Engineer: The target is the BON domain-containing protein from Nitrospirillum amazonense, and the binder is an antibody Fv. Residue numbers simply count along each chain.

Target sequence: MPRLPEVPLAFVVSAALRRHSLLSLQWLSVSGTGSEVTLRGRVDNWPLRTLAEHIAWAVPGVARVHNLVDVEP

Starting design, heavy and light chains: VH: QVQLVQSGAEVKKPGASVKVSCKASGYTSTAYVMHWVRQAPGQGLEWMGYITPGSGSPEYNQKFKDRVTMTRDTSTSTVYMELSSLRSEDTAVYYCARYDFLNDELLYWGQGTLVTVSS VL: DVVMTQSPLSLPVTLGQPASISCRSSQSLLDRRGNNWLHWFQQRPGQSPRRLIYKASNRDSGVPDRFSGSGSGTDFTLKISRVEAEDVGVYYCSQFLKLPLTFGGGTKVEIK

In silico complex, binder last:
């Protein structure tokens, strides 16, 4: 019954970001440990940077999001 | 319809701090950012930063980074902007402006808060 | 930082006549999805700013159709087809593509 040790929250967050239609052309990566995730990469505009943070925050079990995503059109 | 109501006008001395509040009503989501923009008398608009109320993460204009702090209280749907080490040049009307990032066609402004810094 | 330059700085206009305001950005405001992240704001005397036009050419809700925006990349224009007394105020362009968000210096529209 592998839940936490076999599927880190960073993987779940990354999958959620890749599924979102507005983020499909963006370069995003997710790292983290425990309940903390860090977002890195590049997006076209600042609203997309904020959207990525919102999606990550919405994943169950995420307690902190560090948003290091750059805006590079 | 979202309404943003800001705290009242303030008169401060140089070196003091001011904390302006901006309360959102008519909306229950946290899928927005709150921008802060100021306008000195007879001057244009200057972006100070924003806060993401969901995560509490602020983003500051580098010009203000050492003196500005933005915070929020999710239970009251209120955001705060605090500016420290006030100077006469900080005399301005301070506006909050809400951008709904799930619907980027929506942008709302508060009524503004006059902060006067005088000796 | 993206520099926004407006012209003219002052625009006296006769009621019922057209007005045109120019805005230039130091960098392209076009994203990969084809959106121009240029907004136009109106600030009437004593009031908060109000967005009129978003993403270069889209009118906000409740904005009269005498207001129109055009342009792409680095060059943008706001037009008022027939100026009314209520249009007096300062108009700002702004880029919302990159942080820090930046505004043009404003164009003061007055009735002469």
């Amino acid at each position: 019954m592998p839940r936490l040790p076999e599927v880190p929250l960073a993987f779940v967050v990354s999958a959620a970001l890749r599924r979102h239609s507005l983020l499909s052309l963006q370069w995003l990566s997710v790292s983290g440990t425990g309940s903390e995730v860090t977002l890195r990469g590049r997006v076209d505009n600042w609203p997309l940077r904020t959207l990525a943070e919102h999606i990550a925050w919405a994943v169950p079990g995420v307690a902190r999001v560090h948003n290091l995503v750059d805006v590079e059109p | 319809q979202v309404q943003l109501v800001q705290s009242g006008a303030e008169v401060k001395k140089p070196g003091a701090s001011v904390k302006v509040s901006c309360k959102a009503s008519g909306y229950t989501s946290t899928a927005y950012v709150m921008h802060w923009v100021r306008q000195a008398p007879g001057q244009g608009l200057e972006w100070m930063g924003y806060i993401t109320p969901g995560s509490g993460s602020p983003e500051y204009n580098q010009k203000f980074k050492d003196r500005v702090t933005m915070t929020r209280d999710t239970s009251t749907s209120t955001v705060y902007m605090e500016l420290s080490s006030l100077r006469s040049e900080d005399t301005a009307v301070y506006y909050c402006a809400r951008y709904d990032f799930l619907n980027d066609e929506l942008l709302y402004w508060g009524q503004g808060t006059l902060v006067t810094v005088s000796s | 930082d993206v520099v926004m330059t407006q012209s003219p700085l002052s625009l006296p206009v006769t009621l019922g006549q057209p007005a045109s305001i120019s805005c230039r950005s130091s960098q392209s405001l076009l994203d990969r999805r084809g959106n121009n992240w240029l907004h136009w704001f109106q600030q009437r005397p004593g009031q908060s700013p109000r967005r009129l036009i978003y993403k270069a050419s889209n009118r906000d809700s409740g904005v009269p159709d005498r207001f129109s925006g055009s342009g792409s990349g680095t060059d943008f224009t706001l037009k008022i087809s027939r100026v009314e007394a209520e249009d007096v105020g300062v108009y700002y362009c702004s880029q919302f593509l990159k942080l820090p968000l930046t505004f043009g210096g404003g164009t003061k529209v007055e009735i002469k």

Both the structures and the effects discussed here are what a structure prediction model expects, and real binding may differ. The first trial makes two heavy-chain substitutions, Ser57 to Glu in CDR-H2 and Phe101 to Gln in CDR-H3. What happens?

Analyst: The pair is expected to be a weaker binder, so the starting design remains the working design. Ser57 hydrogen-bonds to target Glu53, and Phe101 lies against target Thr50, Leu51 and His54. With both replaced, the model no longer places the interface with confidence. Glu57 may suffer from sharing a negative charge with Glu53, and Gln101 from losing aromatic surface, but the trial can't separate them.

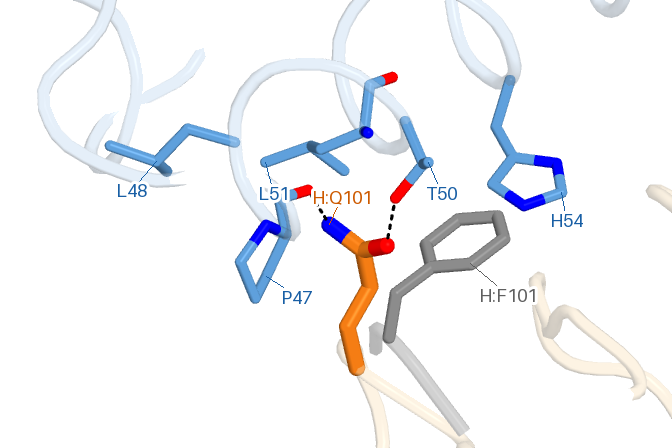
Heavy-chain Phe101 to Gln, old side chain gray and new one orange, with target Pro47, Leu48, Thr50, Leu51 and His54 in blue. Each close-up shows one of several predicted models, with close polar atoms joined by dashes; the text goes by what most predictions agree on, which may be fewer bonds.

Engineer: Next is a single heavy-chain substitution in CDR-H2, Thr52 to Asp. What does it do?

Analyst: It is predicted to bind better, and Asp52 enters the working design. Thr52 only grazes target Thr50 and Glu53, whereas Asp52 hydrogen-bonds to target His54. The likely benefit is a polar partner for that histidine. There is a cost nearby, as heavy-chain Ser55 loses its hydrogen bond to Glu53.

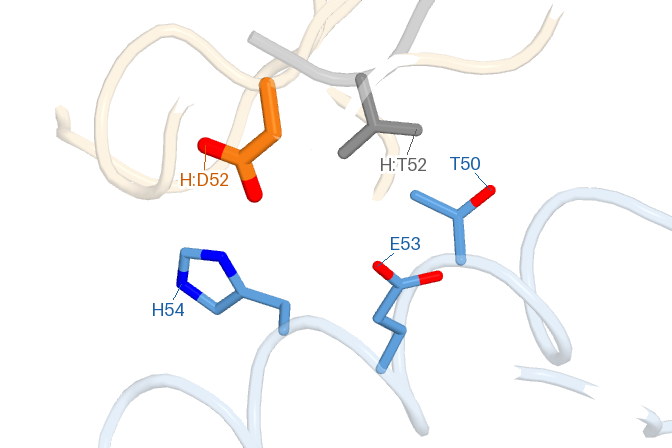
Heavy-chain Thr52 to Asp, with target Thr50, Glu53 and His54.

Engineer: This trial combines heavy-chain Ser55 to Gln in CDR-H2, heavy-chain Tyr99 to Arg in CDR-H3 and light-chain Arg33 to Tyr in CDR-L1. How does the trio fare?

Analyst: Much worse binding is predicted, and none of the three is kept. In the working design, Ser55 touches target Trp57, Tyr99 covers target Trp46 and Pro47, and Arg33 pairs with target Asp44 while its side chain hydrogen-bonds to the backbone of Leu22. The variant's pose is too uncertain to show what replaces these contacts. Trading aromatic Tyr99 for a charged side chain is one plausible culprit, but nothing here isolates it.

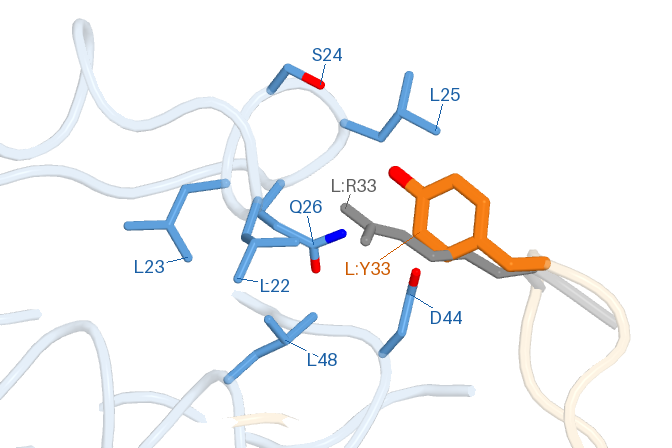
Light-chain Arg33 to Tyr, laid onto the earlier design's pose, with target Leu22, Leu23, Ser24, Leu25, Gln26, Asp44 and Leu48.

Engineer: Now heavy-chain Glu59 to Leu in CDR-H2, together with light-chain Phe96 to Trp in CDR-L3. Better or worse?

Analyst: Neither, as predicted binding is about level, and the working design stays as it is. Glu59 forms a salt bridge with target Arg49 but also sits near the like-charged Glu53; Leu59 merely grazes Arg49. Trp96 still packs against target Trp46, and its backbone hydrogen-bonds there too. Keeping an aromatic side chain at 96 may help hold that contact steady.

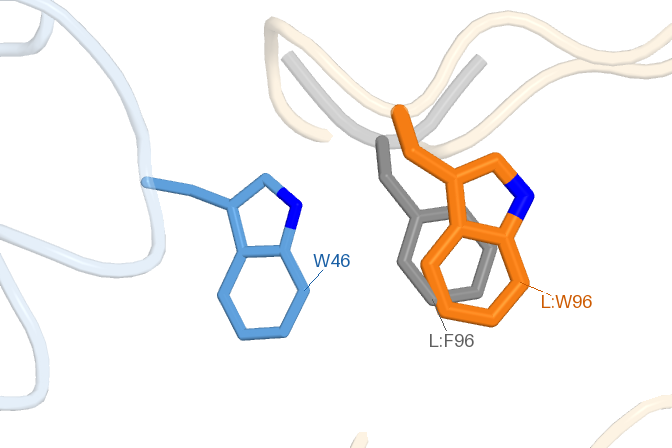
Light-chain Phe96 to Trp, with target Trp46.

Engineer: Two light-chain substitutions in CDR-L3 come next, Phe96 to Met and Leu99 to Ala. What is the effect of trimming both?

Analyst: The double change is expected to be a stronger binder, and both residues are carried forward. Met96 makes only slight contact with target Trp46 and Pro47, while Ala99 still rests on Trp46. Other contacts shift: heavy-chain Trp47 now reaches Trp46 and heavy-chain Tyr50 reaches Thr50, while heavy-chain Tyr99 lets go of Trp46. Smaller light-chain side chains may leave room for this rearrangement, though the share owed to each is unknown.

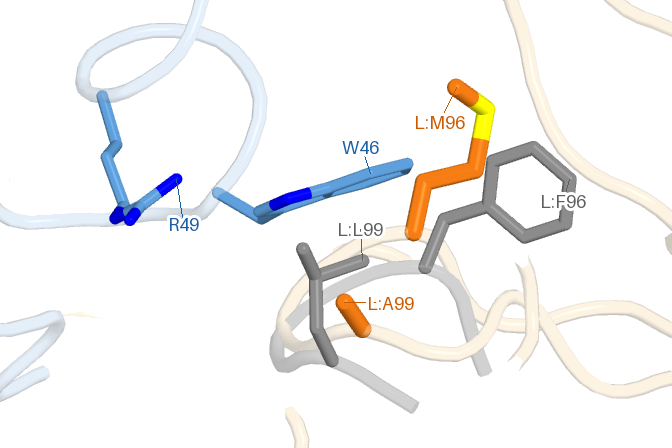
Light-chain Phe96 to Met and Leu99 to Ala, with target Trp46 and Arg49.

Engineer: The next trial pairs heavy-chain Phe101 to Thr in CDR-H3 with light-chain Leu97 to Tyr in CDR-L3. What is the verdict?

Analyst: This variant is predicted to bind far worse, so both substitutions are dropped. Phe101 packs against target Thr50, Leu51 and His54. Leu97 covers target Asn45 and Pro73, and its backbone hydrogen-bonds with that of Trp46. No reliable interface is modelled afterwards. Thr101 is smaller and not aromatic, which could weaken the first patch, but Tyr97 may be equally to blame.

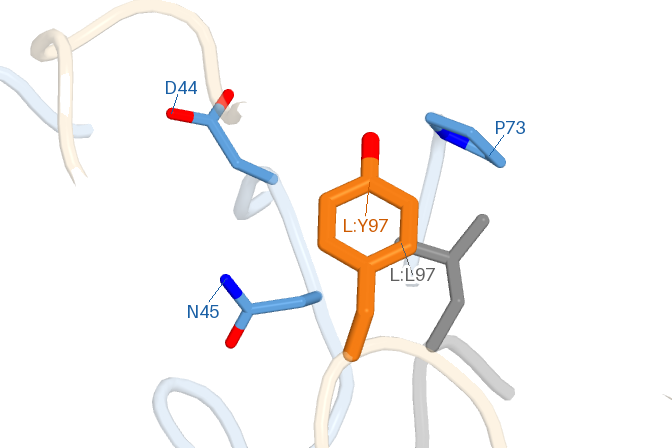
Light-chain Leu97 to Tyr, with target Asp44, Asn45 and Pro73.

Engineer: Back to one substitution, heavy-chain Tyr50 to Gln in CDR-H2. Does the design gain or lose?

Analyst: It gains: the variant is expected to be a stronger binder, and Gln50 joins the working design. Tyr50 packs on target Trp46 and Thr50 and hydrogen-bonds to Thr50. Gln50 hydrogen-bonds to both residues and still packs on Trp46. Its polar side chain probably suits this spot, even though heavy-chain His35 and Trp47 lose their contact with Trp46.

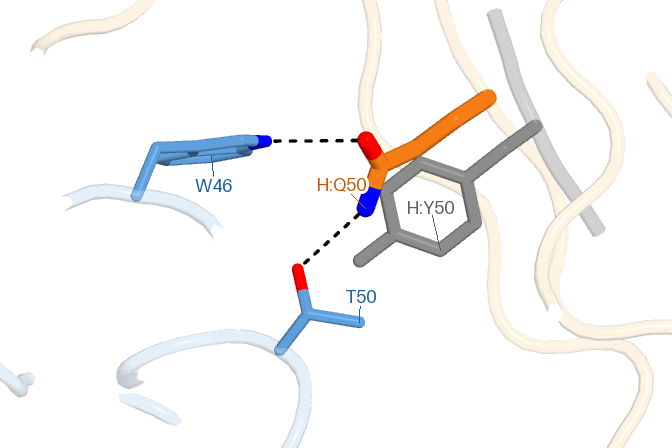
Heavy-chain Tyr50 to Gln, with target Trp46 and Thr50.

Engineer: What about heavy-chain Leu107 to Phe, in CDR-H3?

Analyst: Predicted binding hardly moves, and Leu107 stays. Neither side chain makes a steady contact with the target, which fits the flat result. The one change is indirect, with heavy-chain Val33 coming to rest on target Thr50.

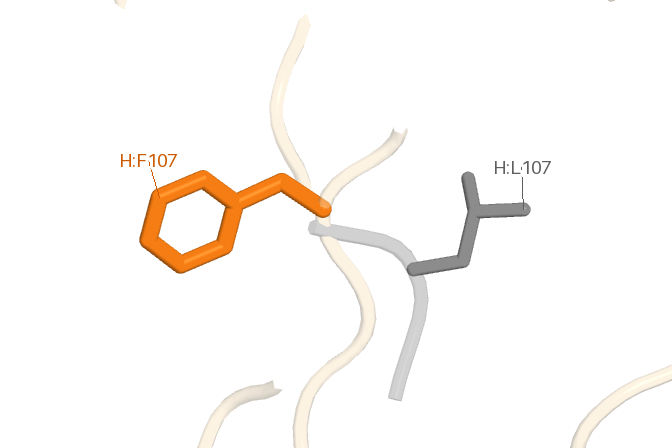
Heavy-chain Leu107 to Phe, with no target residue close enough to be drawn.

Engineer: The next trial has three parts: heavy-chain Asp52 to Glu and Ser57 to Asn, both in CDR-H2, and light-chain Leu101 to Arg in CDR-L3. Where does that land?

Analyst: Far below the working design in predicted binding, so all three are rejected. Glu52 keeps the hydrogen bond to target His54 and even packs on it, and Arg101 still lies on target Trp46. Ser57, however, gives up its hydrogen bond to Glu53 and its packing on Trp57, while Asn57 instead reaches the backbone of target Val65. Heavy-chain Gln50 also loses its hydrogen bond to Trp46. Those losses may matter, but they don't clearly explain so large a drop.

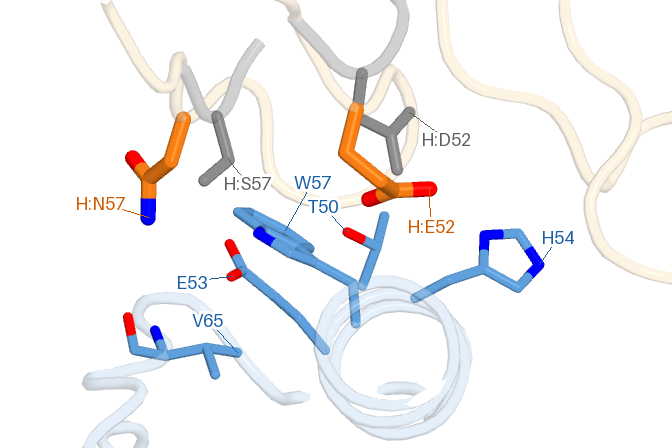
Heavy-chain Ser57 to Asn and Asp52 to Glu, with target Thr50, Glu53, His54, Trp57 and Val65.

Engineer: Consider heavy-chain Leu102 to Gln alone, in CDR-H3. Is it noticed?

Analyst: Barely, if at all: predicted binding is about the same, and Leu102 is retained for now. It only brushes target His20, Leu22 and Leu51, and Gln102 has no steady contact. With so little at stake in the first place, a flat result is reasonable.

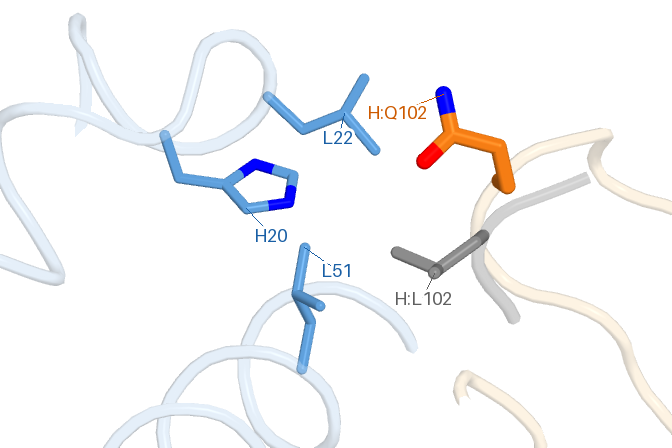
Heavy-chain Leu102 to Gln, with target His20, Leu22 and Leu51.

Engineer: Now heavy-chain Gln50 to Val in CDR-H2, with light-chain Trp37 to His in the framework. What follows?

Analyst: A much weaker binder is expected, and the working design keeps Gln50 and Trp37. Gln50 hydrogen-bonds to target Trp46 and Thr50, while Trp37 packs on target Asn45 and Pro47. The new interface can't be read with confidence. Val50 has no polar side chain to replace those hydrogen bonds, and His37 offers less aromatic surface; either could contribute.

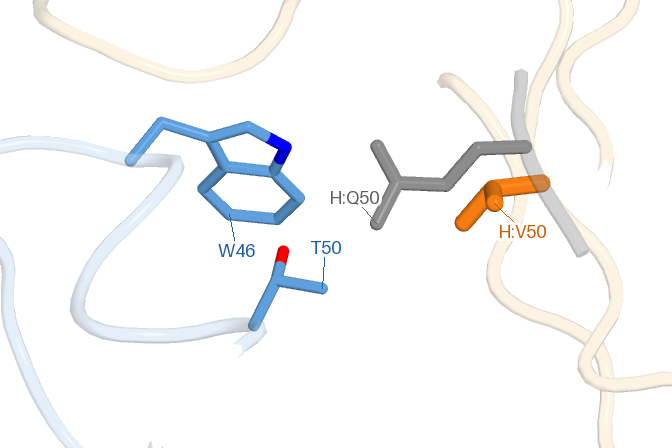
Heavy-chain Gln50 to Val, laid onto the earlier design's pose, with target Trp46 and Thr50.

Engineer: Three heavy-chain substitutions go in together: Asp52 to Leu and Gly54 to Leu in CDR-H2, and Leu102 to Ser in CDR-H3. How do they do?

Analyst: Together they are predicted to bind better, and all three are carried forward. Leu52 exchanges Asp52's hydrogen bond to target His54 for packing on Thr50, Glu53 and His54. Leu54 adds packing on His54, Trp57 and Ala58, where Gly54 has no steady contact. Ser102 touches nothing steadily. The added nonpolar surface in CDR-H2 is the likelier source of the gain, but the trial doesn't isolate it.

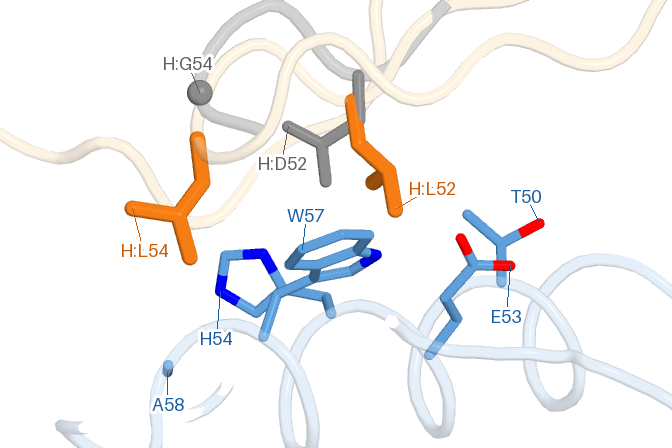
Heavy-chain Asp52 to Leu and Gly54 to Leu, with target Thr50, Glu53, His54, Trp57 and Ala58.

Engineer: Light-chain Arg33 to Ile, in CDR-L1, is tried alone. What changes?

Analyst: Little changes in predicted binding, and Arg33 stays. That is surprising on contacts alone: Arg33 has a salt bridge with target Asp44 and a side-chain hydrogen bond to the backbone of Leu22, while Ile33 just grazes Asp44. Light-chain Asp31 loses its hydrogen bond to target Asn45 as well. The contacts don't explain why this costs so little.

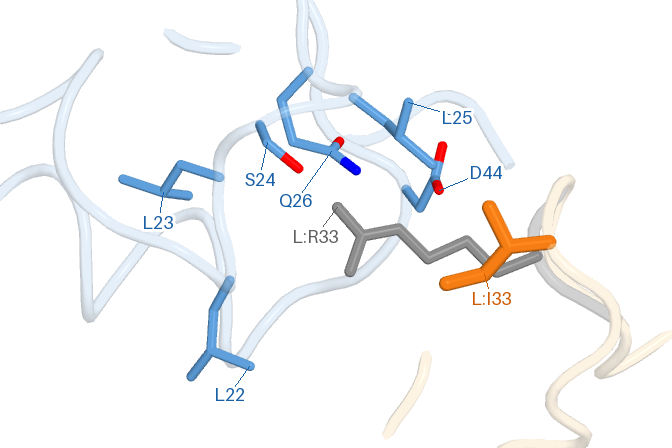
Light-chain Arg33 to Ile, with target Leu22, Leu23, Ser24, Leu25, Gln26 and Asp44.

Engineer: Another trio: heavy-chain Gln50 to Pro in CDR-H2, heavy-chain Phe101 to Val in CDR-H3 and light-chain Lys98 to Arg in CDR-L3. What is predicted?

Analyst: Worse binding, so the working design is unchanged. Pro50 still packs on target Trp46 but loses Gln50's hydrogen bonds to Trp46 and Thr50. Val101 keeps Thr50 and Leu51 but no longer covers His54. Arg98 stays on Pro73 and adds a side-chain hydrogen bond to the backbone of Val71. The losses at 50 and 101 may outweigh that addition, though their shares can't be told apart.

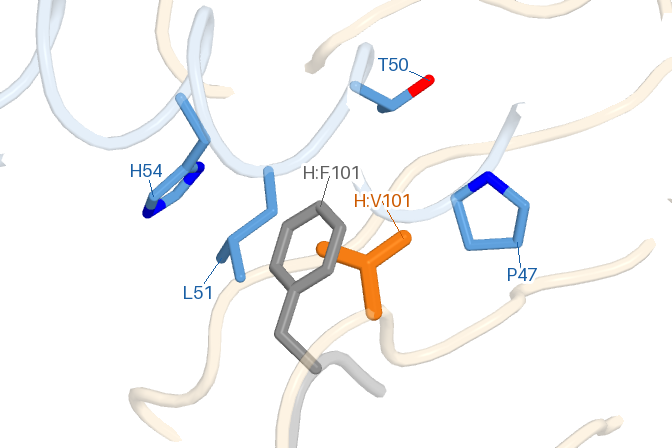
Heavy-chain Phe101 to Val, with target Pro47, Thr50, Leu51 and His54.

Engineer: Two heavy-chain positions now return to their starting residues, Gln50 to Tyr in CDR-H2 and Ser102 to Leu in CDR-H3. Does that matter?

Analyst: It matters a great deal: the variant is expected to be a far weaker binder, and Gln50 and Ser102 remain. Tyr50 packs on target Trp46 and Thr50 but lacks Gln50's hydrogen bonds to them. Leu102 gains packing on target Leu51, while heavy-chain Val33 and Leu52 both lose Thr50. The missing polar contacts at 50 are a reasonable suspect, not a proven one.

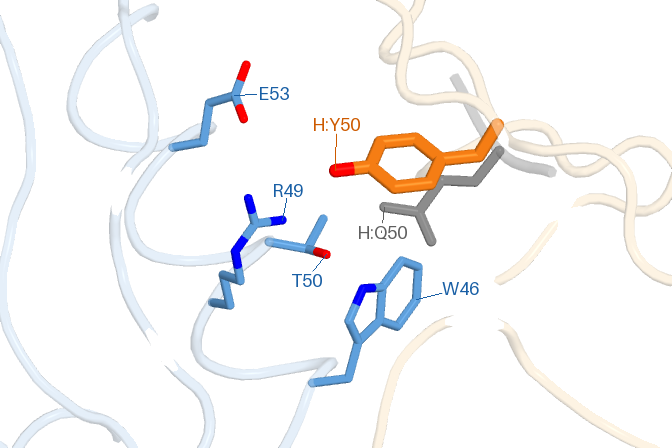
Heavy-chain Gln50 to Tyr, with target Trp46, Arg49, Thr50 and Glu53.

Engineer: Heavy-chain Leu52 to Asn, in CDR-H2, is next and stands alone. What is its effect?

Analyst: Predicted binding falls sharply, and Leu52 is kept. Leu52 packs on target Thr50, Glu53 and His54; Asn52 only skims His54 and Trp57. Heavy-chain Leu54 also loses its packing on Trp57. A polar side chain probably can't supply the nonpolar contact Leu provides here.

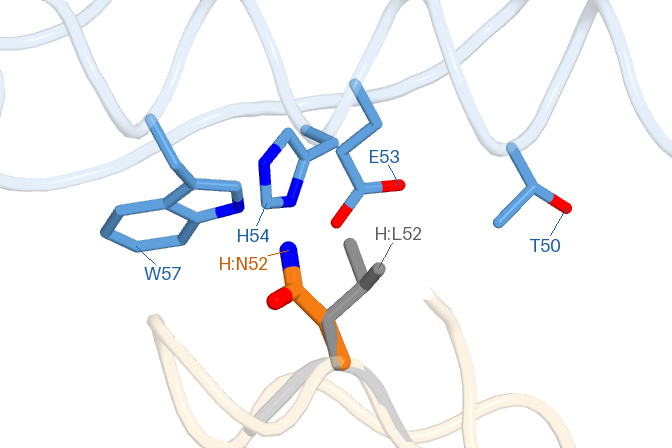
Heavy-chain Leu52 to Asn, with target Thr50, Glu53, His54 and Trp57.

Engineer: And heavy-chain Leu52 to Val, which stays nonpolar at the same position?

Analyst: That too is predicted to bind far worse, so Leu52 stays. Val52 makes only light contact with target Thr50 and His54, and heavy-chain Ser57 loses its packing on Trp57. Val is smaller than Leu, so it likely fills the site less well; being nonpolar isn't enough.

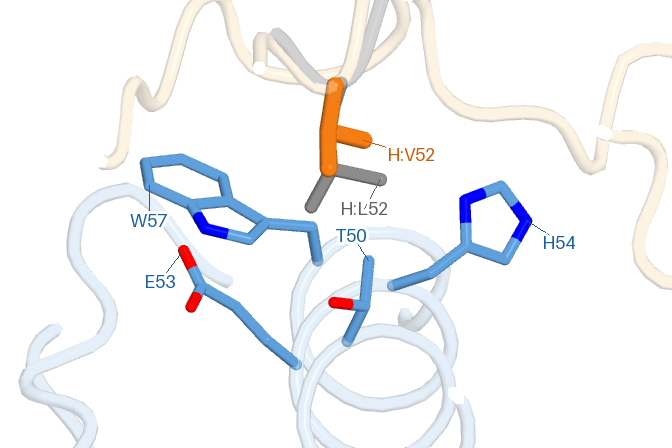
Heavy-chain Leu52 to Val, with target Thr50, Glu53, His54 and Trp57.

Engineer: So which design is best overall, and how does it compare with the start?

Analyst: The best is the working design as it now stands, predicted to bind far better than the start. Its heavy chain carries Gln50, Leu52, Leu54 and Ser102, and its light chain carries Met96 and Ala99.

Final design, heavy and light chains: VH: QVQLVQSGAEVKKPGASVKVSCKASGYTSTAYVMHWVRQAPGQGLEWMGQILPLSGSPEYNQKFKDRVTMTRDTSTSTVYMELSSLRSEDTAVYYCARYDFSNDELLYWGQGTLVTVSS VL: DVVMTQSPLSLPVTLGQPASISCRSSQSLLDRRGNNWLHWFQQRPGQSPRRLIYKASNRDSGVPDRFSGSGSGTDFTLKISRVEAEDVGVYYCSQMLKAPLTFGGGTKVEIK

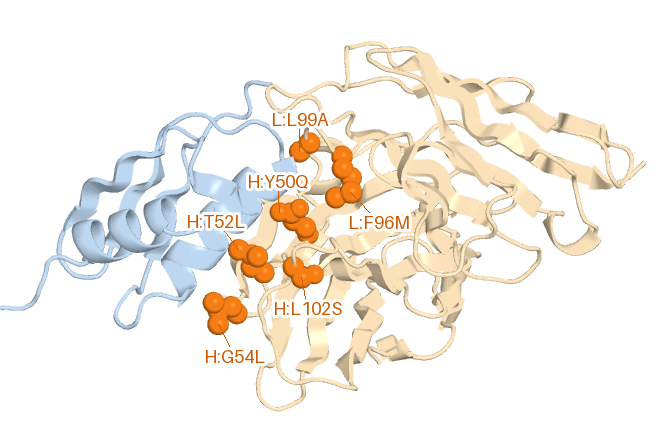
The whole final complex, target pale blue and binder pale orange, with side chains that differ from the start as orange spheres.

Engineer: What does this target want from a binder?

Analyst: The predictions favor a heavy chain that covers target Trp46, Thr50, His54 and Trp57 closely. The clearest evidence is at heavy-chain 52, where Leu far outperforms Asn and Val in single substitutions: a nonpolar side chain of sufficient size is favored. At 50, Gln improves on Tyr by itself, pairing hydrogen bonds with packing on Trp46; Val, Pro and a return to Tyr all appear in losing combinations. Leu54 looks useful against His54 and Trp57, but was only tested alongside other changes.

Heavy-chain Phe101 is best left aromatic, since Gln, Thr and Val all accompany losses, though never alone. Ser57 also merits keeping: Glu and Asn each feature in weaker variants, and extra negative charge near target Glu53 is a sensible thing to avoid. With similar caution, keep heavy-chain Ser55 and Tyr99 and light-chain Trp37, Leu97 and Leu101.

On the light chain, the predictions favor Met96 with Ala99 as a pair, beside Trp46. Some positions look forgiving: light-chain 33 accepts Ile despite lost polar contacts, and heavy-chain 102 and 107 tolerate single changes with little effect. The broader lesson is to judge how a side chain fits its neighbors, because counting contacts alone doesn't account for every result here.